# Tuning a nanobody against a bacterial amino acid-binding protein

The surface this nanobody covered in its models was a stretch of beta strands, bordered by glycine-rich loops and the edges of helices. It belongs to a bacterial amino acid-binding protein, of which this sequence may be a single domain.

Target: MYDIHVMLPDNPGSLGQFGLLMGRAGVSLEGGGMFTAGGAGHAHFLVENGARAAQAAEQAGLTVVAVREVLVRRLKQEVPGQLGAICSALGDASVNIIILYSDHANQLILVTDDIDKASTVTAEWQ

Starting nanobody: QVQLQESGGGLVQPGGSLRLSCAASGRTENTLYASWFRQAPGKEREFVAVAVVSSGGTFYADSVQGRFTVSRDDAKNTVYLQMNSLKPEDTAVYYCAITIPLSGKLGYAYWGQGTQVTVSS

In silico complex, binder last:
């Protein structure tokens, strides 16, 4: 599973057009979101085929910032503070979180600056 | 309709600096983004930096954050990439791109021909 980071125009309809573009390319968006920063939409979406998603976005003239392998973890649903705990474990190990969201199956999706270290540090949430 | 020409590439020692320029001509008045990408031999093209024209906001790939600065001179239709503290892994062909709105599309990217940057002892 991969995260695609794409810049979208900060205009009405941009995300809708992106979603239709991915659908036409056979790319399912399995989680993620978009945030406006610096006058642009930064879209992060979970996809199975990162190369296909990037190719489709580039063919439509979009700026693809990155395609990154994700780390998948599962938080204990009945225990408050689990997100704080996993993120603190990463911080204590000096691992930076680039993006974080949930997928359609309530799995925690992490993109970090060191996936191998992140994987070791967060092994208790597998 | 839009043509881009990069310049300023060359051979530089590790720790050195270069400034790349990308001159745009044609219909550029509605440019959304001005960006830099690079491609090392045997690797895929990767994002380096972007300037958002409307806001002046900038965004950088993690590998260049704090070392590279993208800027734009609107009067000259020119995008710059200031590259400091260069490393051998920065060796690549550098491409500029501008993204312009097109009717019925999210945007359309125009690309330059590329300029070679080589960081070697």
């Amino acid at each position: 599973m991969y995260d695609i980071h794409v810049m979208l125009p900060d205009n009405p309809g941009s995300l809708g057009q992106f979603g239709l573009l991915m659908g036409r390319a056979g790319v399912s968006l399995e989680g993620g979101g978009m945030f406006t920063a610096g006058g642009a939409g930064h879209a992060h979406f979970l996809v199975e085929n990162g190369a296909r998603a990037a190719q489709a976005a580039e063919q439509a003239g979009l700026t693809v910032v990155a395609v990154r392998e994700v780390l998948v973890r599962r938080l204990k649903q009945e225990v408050p503070g689990q997100l704080g705990a996993i993120c603190s474990a990463l911080g204590d190990a000096s691992v930076n979180i680039i993006i974080l969201y949930s997928d359609h199956a309530n799995q925690l999706i992490l993109v970090t600056d060191d996936i191998d270290k992140a994987s070791t540090v967060t092994a208790e949430w597998q | 309709q839009v043509q881009l020409q990069e310049s300023g590439g060359g051979l530089v020692q590790p720790g050195g600096s270069l400034r790349l320029s990308c001159a745009a001509s044609g219909r550029t008045e509605n440019t959304l983004y001005a960006s830099w990408f690079r491609q090392a031999p045997g690797k895929e093209r990767e994002f380096v930096a972007v300037a958002v024209v409307s806001s002046g906001g900038t965004f950088y790939a993690d590998s260049v954050q704090g070392r590279f600065t993208v800027s734009r001179d609107d009067a000259k239709n020119t995008v710059y990439l200031q590259m400091n503290s260069l490393k051998p892994e920065d060796t690549a062909v550098y491409y500029c791109a501008i993204t312009i709105p097109l009717s019925g599309k999210l945007g359309y990217a125009y690309w330059g021909q590329g300029t070679q940057v080589t960081v070697s002892s």

Residues are numbered sequentially along each chain, without an antibody numbering scheme. Every structure and every change in binding described here was computed, not measured.

At the start, the binder's CDR1 residues L32 and Y33 lay over target M7 to P9. In CDR2, V50 met target M7, S55 reached target G38, and F59 covered target H5, H42 and V65. Framework F47 rested on target T63 and V65, and CDR3's L106 on the helix around target Q17. Each mutant was built on, and compared with, the best sequence so far: the working design.

## S54K/S55T/G57S/K105N

With the starting nanobody as the baseline, S54K/S55T/G57S/K105N raised predicted affinity. In CDR2, T55 kept serine's hydrogen bond to the backbone of target G38 and added packing there, and S57 settled against the same glycine. Glycine leaves its backbone exposed, which may suit small hydroxyl side chains. Binder position 54 still had no steady contact, and 105 still only grazed target Q17. No mutation could be credited alone, and all four were kept.

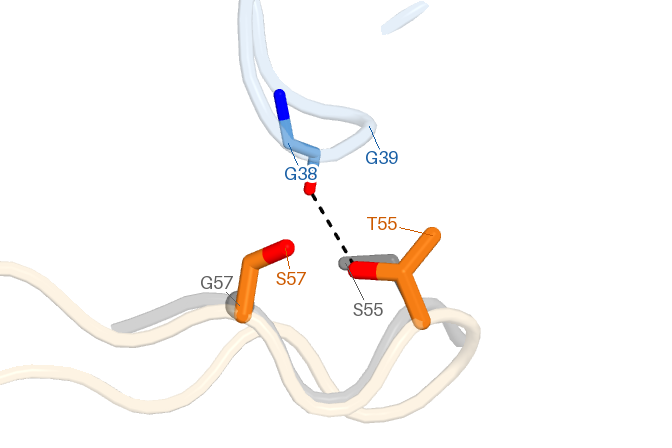
S55T and G57S beside target G38 and G39, with old side chains gray, new ones orange and target residues blue. Dashes in these pictures mark polar contacts in a single prediction; the discussion ignores those that don't recur across predictions.

## P101E/G107Q

For the P101E/G107Q mutant, predicted binding strength grew. In CDR3, E101 hydrogen-bonded to target N11, where proline had made no lasting contact. Q107 packed against target P9 and L62, which glycine had only brushed. These gains apparently outweighed binder Y33 leaving target A40 and binder L106 leaving target Q17 and L62. Both mutations joined the working design.

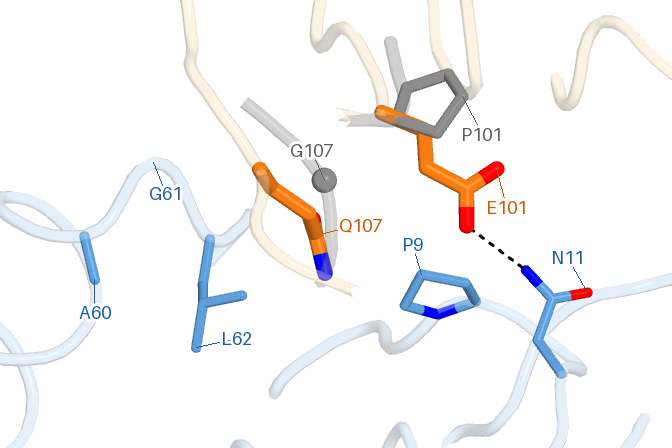
G107Q and P101E with target P9, N11 and A60 to L62.

## V52T/F59Y/G104Y/N105R

The computed call on V52T/F59Y/G104Y/N105R was much weaker binding than the working design. The mutant found no reliable docking position, so the cause was unclear. In the working design, V52 sat lightly by target M7 and G38 to A40, and F59 covered target H5, H42 and V65. G104's backbone hydrogen-bonded to target Q17, and N105 to the backbone of target P12.

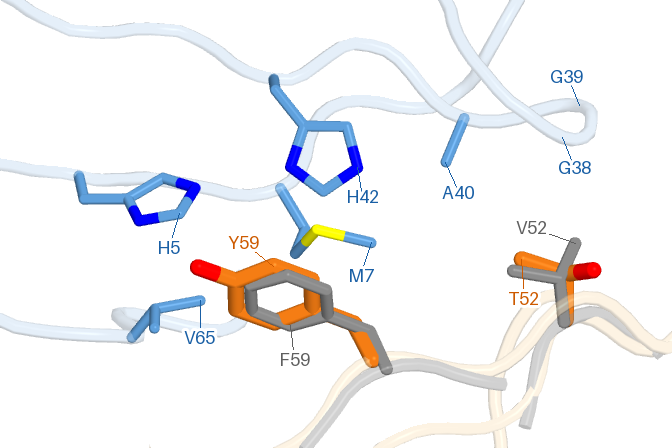
F59Y and V52T with target H5, M7, G38 to A40, H42 and V65.

## N105D

Against the working design, N105D lowered predicted affinity. The hydrogen bond to target P12's backbone gave way to a faint contact, and binder L32 slipped off target P9. Asparagine can donate a hydrogen bond to a backbone carbonyl, whereas the similarly shaped aspartate normally cannot, which probably explained the loss.

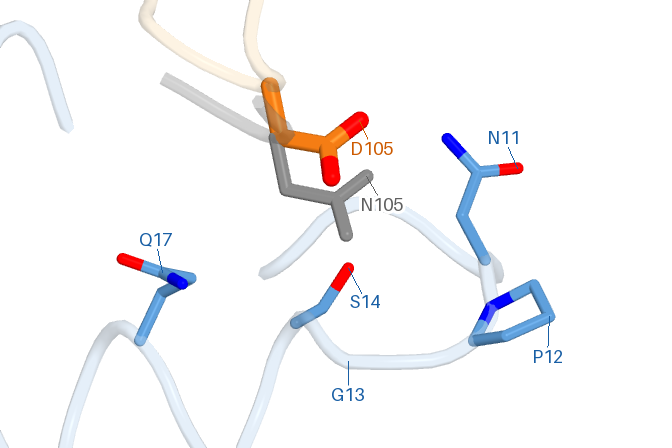
N105D beside target N11 to S14 and Q17.

## Q107G

For Q107G, modelled binding strength shrank. Restoring glycine removed the packing on target P9 and L62, and binder N105 lost its bond to target P12. Binder L106 regained target S14, Q17 and L62, evidently without compensating. This reversal suggested that glutamine had contributed to the earlier gain, so it stayed.

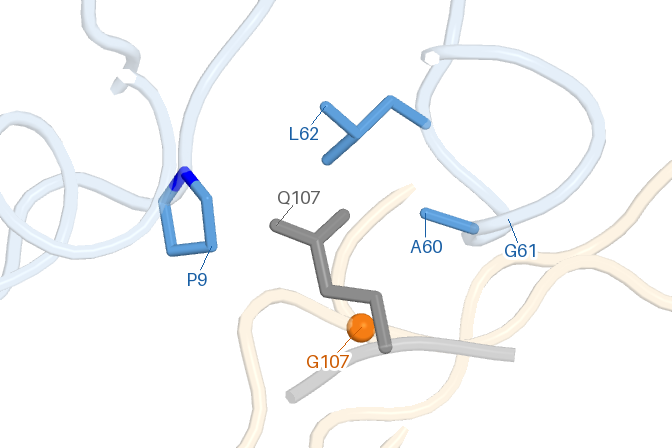
Q107G with target P9 and A60 to L62.

## V50T/V52S

V50T/V52S was predicted to bind far more weakly than the working design. No convincing complex emerged. Both CDR2 valines had been near target M7, V50 firmly and V52 lightly. Hydroxyl groups may be poor partners for that greasy methionine, though neither mutation was tested alone.

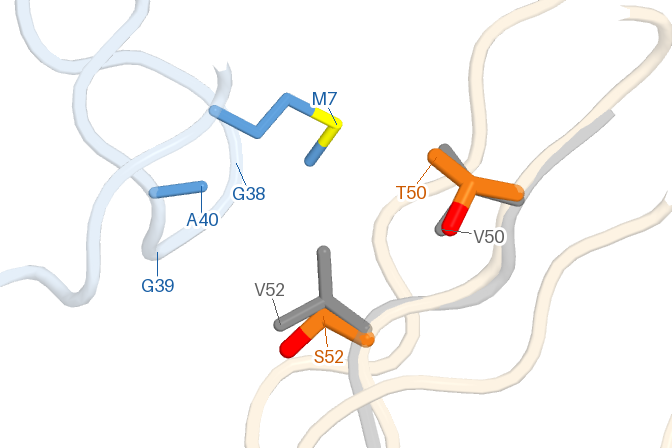
V52S and V50T near target M7 and G38 to A40, with the mutant laid onto the earlier design's pose.

## V52H

Relative to the working design, V52H sharply lowered predicted affinity. Histidine packed on target A40, which valine had merely grazed, and binder F37 gained contact with target T63. Those contacts did not explain the drop. One possibility is that a compact, nonpolar valine helps hold CDR2 in shape.

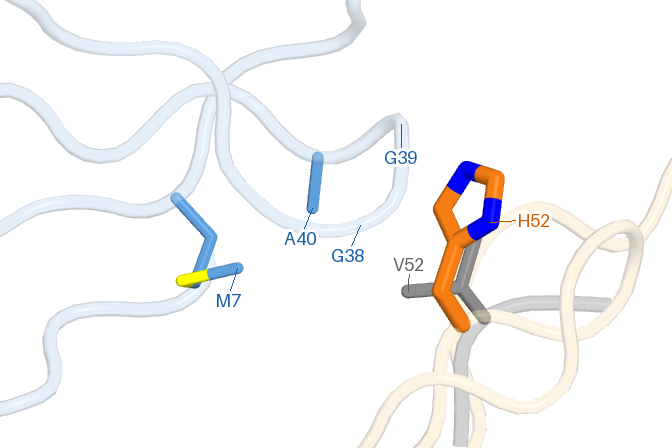
V52H with target M7 and G38 to A40.

## Y33F

With Y33F, computed binding strength grew. Tyrosine had packed on target M7 and hydrogen-bonded to the backbone of target L8. Phenylalanine gave up that bond but nestled against target M7, L8, P9 and A40. Binder N105 also gained packing on target G13 and Q17, and binder L106 on Q17. Shedding the hydroxyl seemingly let the ring sit better in this nonpolar patch. Y33F was carried forward.

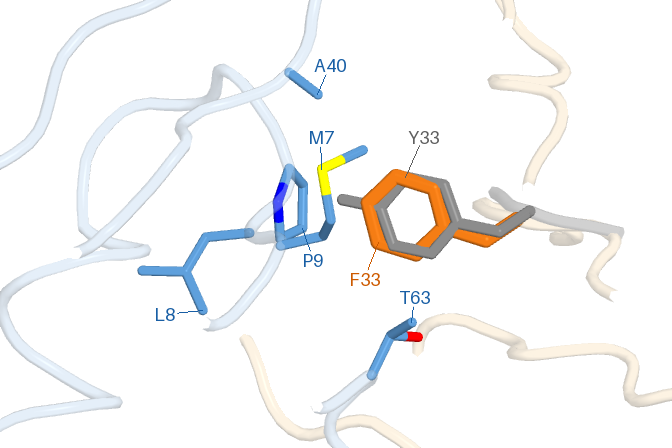
Y33F with target M7, L8, P9, A40 and T63.

## V50I/T55I

The prediction for V50I/T55I was greatly weakened binding. I50 kept target M7 and, like binder F37, reached target T63. I55 packed on target G38 and G39 but lacked threonine's hydroxyl for bonding to G38. Binder N105 and L106 also came away from target Q17. Extra bulk seemed a poor exchange for these contacts, though either mutation could have been responsible.

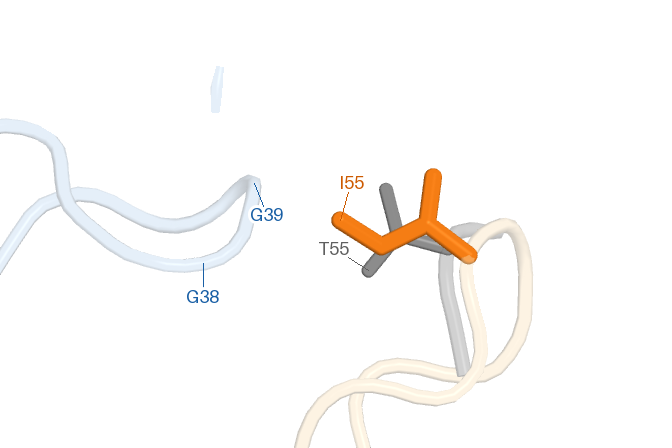
T55I beside target G38 and G39.

## F59Q/E101D

Compared with the working design, F59Q/E101D reduced predicted affinity. Q59 held on to target H5 but lost H42 and V65. Binder position 101 was by now only brushing target N11, with either acid, so losing the broad aromatic ring was the likelier cause. Binder F33, S57 and L106 also lost contacts.

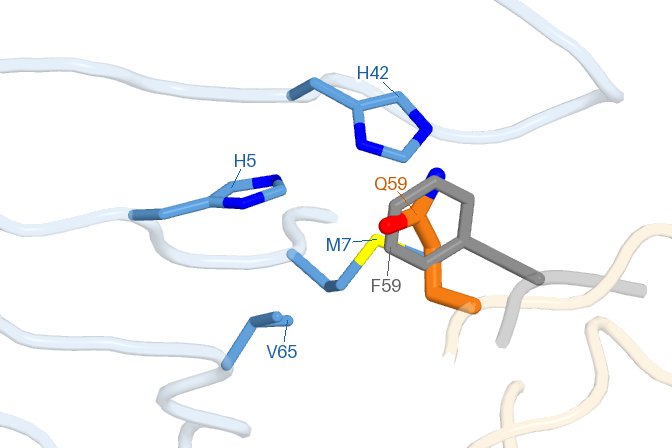
F59Q with target H5, M7, H42 and V65.

## L32N/S57A/N105D/Q107L

For L32N/S57A/N105D/Q107L, expected binding strength shrank markedly. N32 still packed on target P9, but A57 could not keep the hydrogen bond that serine had by then formed with target G38. D105 traded packing on target G13 and Q17 for a bond from its backbone to Q17. L107 lost target L62, and binder L106 left target Q17. N105D had already scored poorly alone, but the blame here could not be divided.

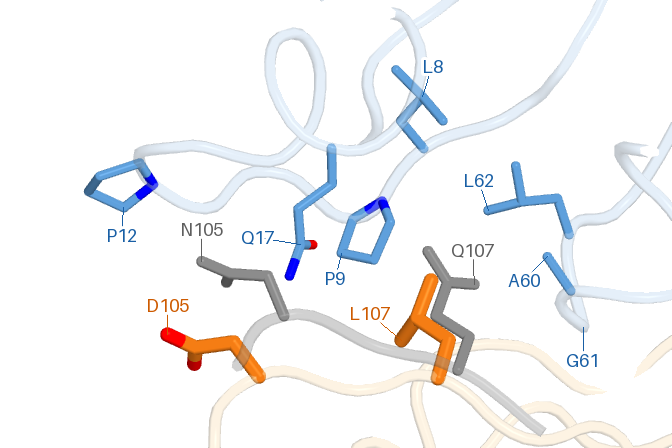
Q107L and N105D with target L8, P9, P12, Q17 and A60 to L62.

## V52Q/Y108R

The computed verdict on V52Q/Y108R was much weaker binding. The model could not place this mutant with confidence. Binder Y108 had only skimmed target G61, and V52's contacts were similarly light. Another polar replacement for V52 was a plausible culprit, but the new charge in CDR3 could not be excluded.

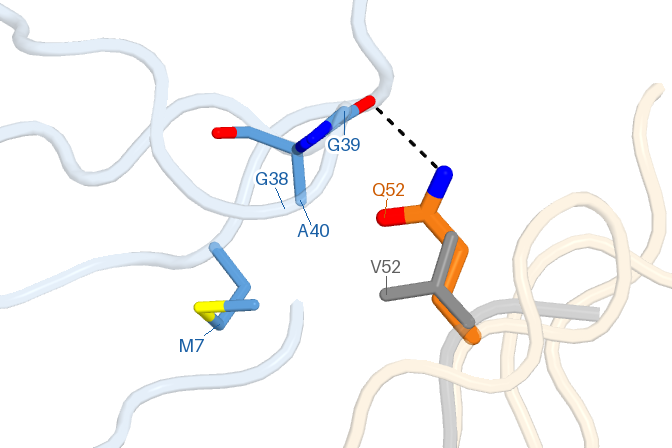
V52Q with target M7 and G38 to A40.

## F33L/S57R/G104Y/Y108T

With the working design as the baseline, F33L/S57R/G104Y/Y108T cut predicted affinity steeply. No dependable pose remained to inspect. The mutations removed the ring over target M7 to P9 and the serine bonded to target G38, and altered CDR3 near target Q17 and G61. Any of these could have mattered.

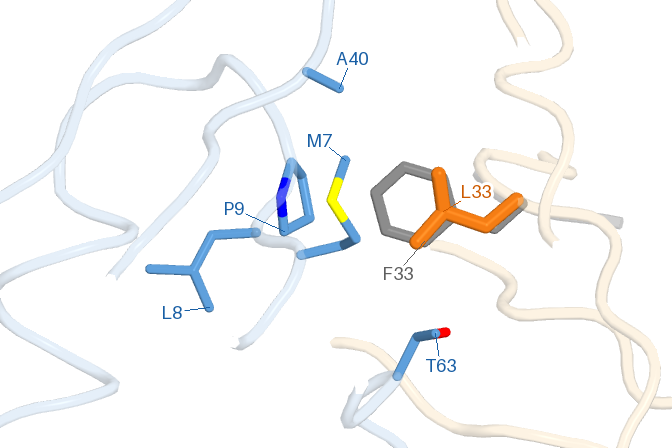
F33L with target M7, L8, P9, A40 and T63.

## A109H

For A109H, predicted binding strength fell a long way. Alanine in CDR3 had simply rested on target G61. Histidine packed along target G61 to T63 and hydrogen-bonded to G61's backbone and to T63. However, binder N105 left target G13 and Q17, and binder Q107 left target L62. The larger side chain may have won its contacts by displacing the rest of the loop.

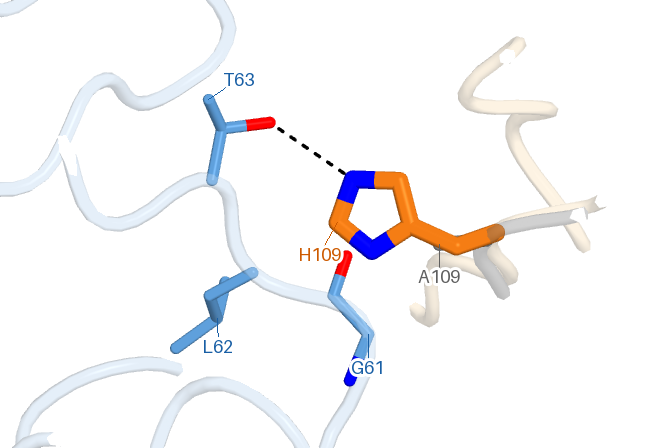
A109H against target G61, L62 and T63.

## S57I

S57I came out with far weaker modelled binding than the working design. Isoleucine still packed on target G38, but serine's hydrogen bond to that backbone disappeared. The missing hydroxyl, the branched bulk or both probably made it a poor fit beside the glycine loop.

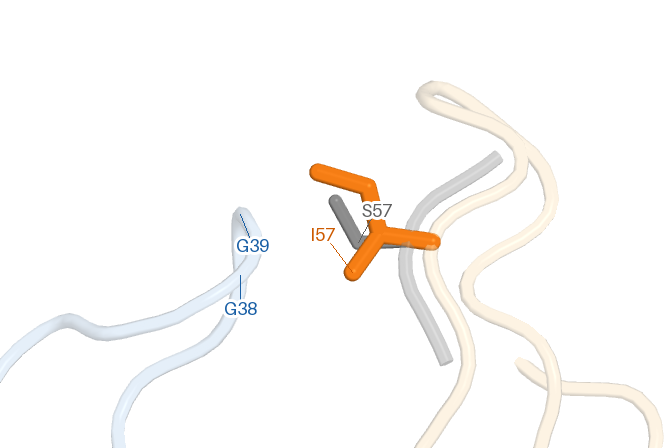
S57I beside target G38 and G39.

## F33V/F59N

Against the working design, F33V/F59N greatly lowered predicted affinity. The mutant had no credible bound arrangement. Smaller side chains presumably could not replace the rings over target M7 to P9 and target H5, H42 and V65, although their separate effects were unresolved.

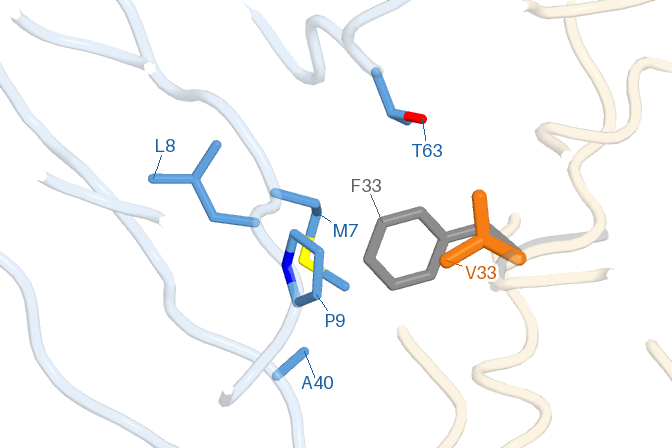
F33V near target M7, L8, P9, A40 and T63, with the mutant laid onto the earlier design's pose.

## The final design

The best design carried Y33F/S54K/S55T/G57S/P101E/K105N/G107Q. It was predicted to bind far better than the starting nanobody, with a confidently modelled interface.

Final nanobody: QVQLQESGGGLVQPGGSLRLSCAASGRTENTLFASWFRQAPGKEREFVAVAVVKTGSTFYADSVQGRFTVSRDDAKNTVYLQMNSLKPEDTAVYYCAITIELSGNLQYAYWGQGTQVTVSS

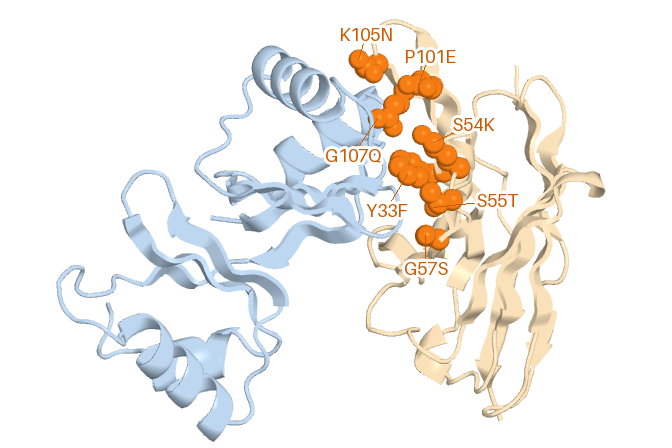
The final complex, with the target pale blue, the binder pale orange and side chains that differ from the start as orange spheres.

## What this target wants

The predictions favor a nonpolar center. That means phenylalanine at binder position 33 over target M7, L8, P9 and A40, flanked by binder L32 and V50. They also favor keeping binder F59 over target H5, H42 and V65, a valine that binder F47 also contacts.

At the edges, the models prefer polar side chains. Small hydroxyl-bearing residues at binder 55 and 57 bond to target G38's backbone. In CDR3, asparagine at 105 lies against target G13 and Q17, and glutamine at 107 spans target P9 and L62. Binder L106 on target Q17 and binder T99, bonded to target T63, complete the contact.

The predictions argue against aspartate at binder 105, isoleucine at 57, histidine at 109, and polar replacements for V52, however lightly that valine touches the target. New contacts alone were a poor guide, since several mutants gained them and were still predicted to bind much more weakly.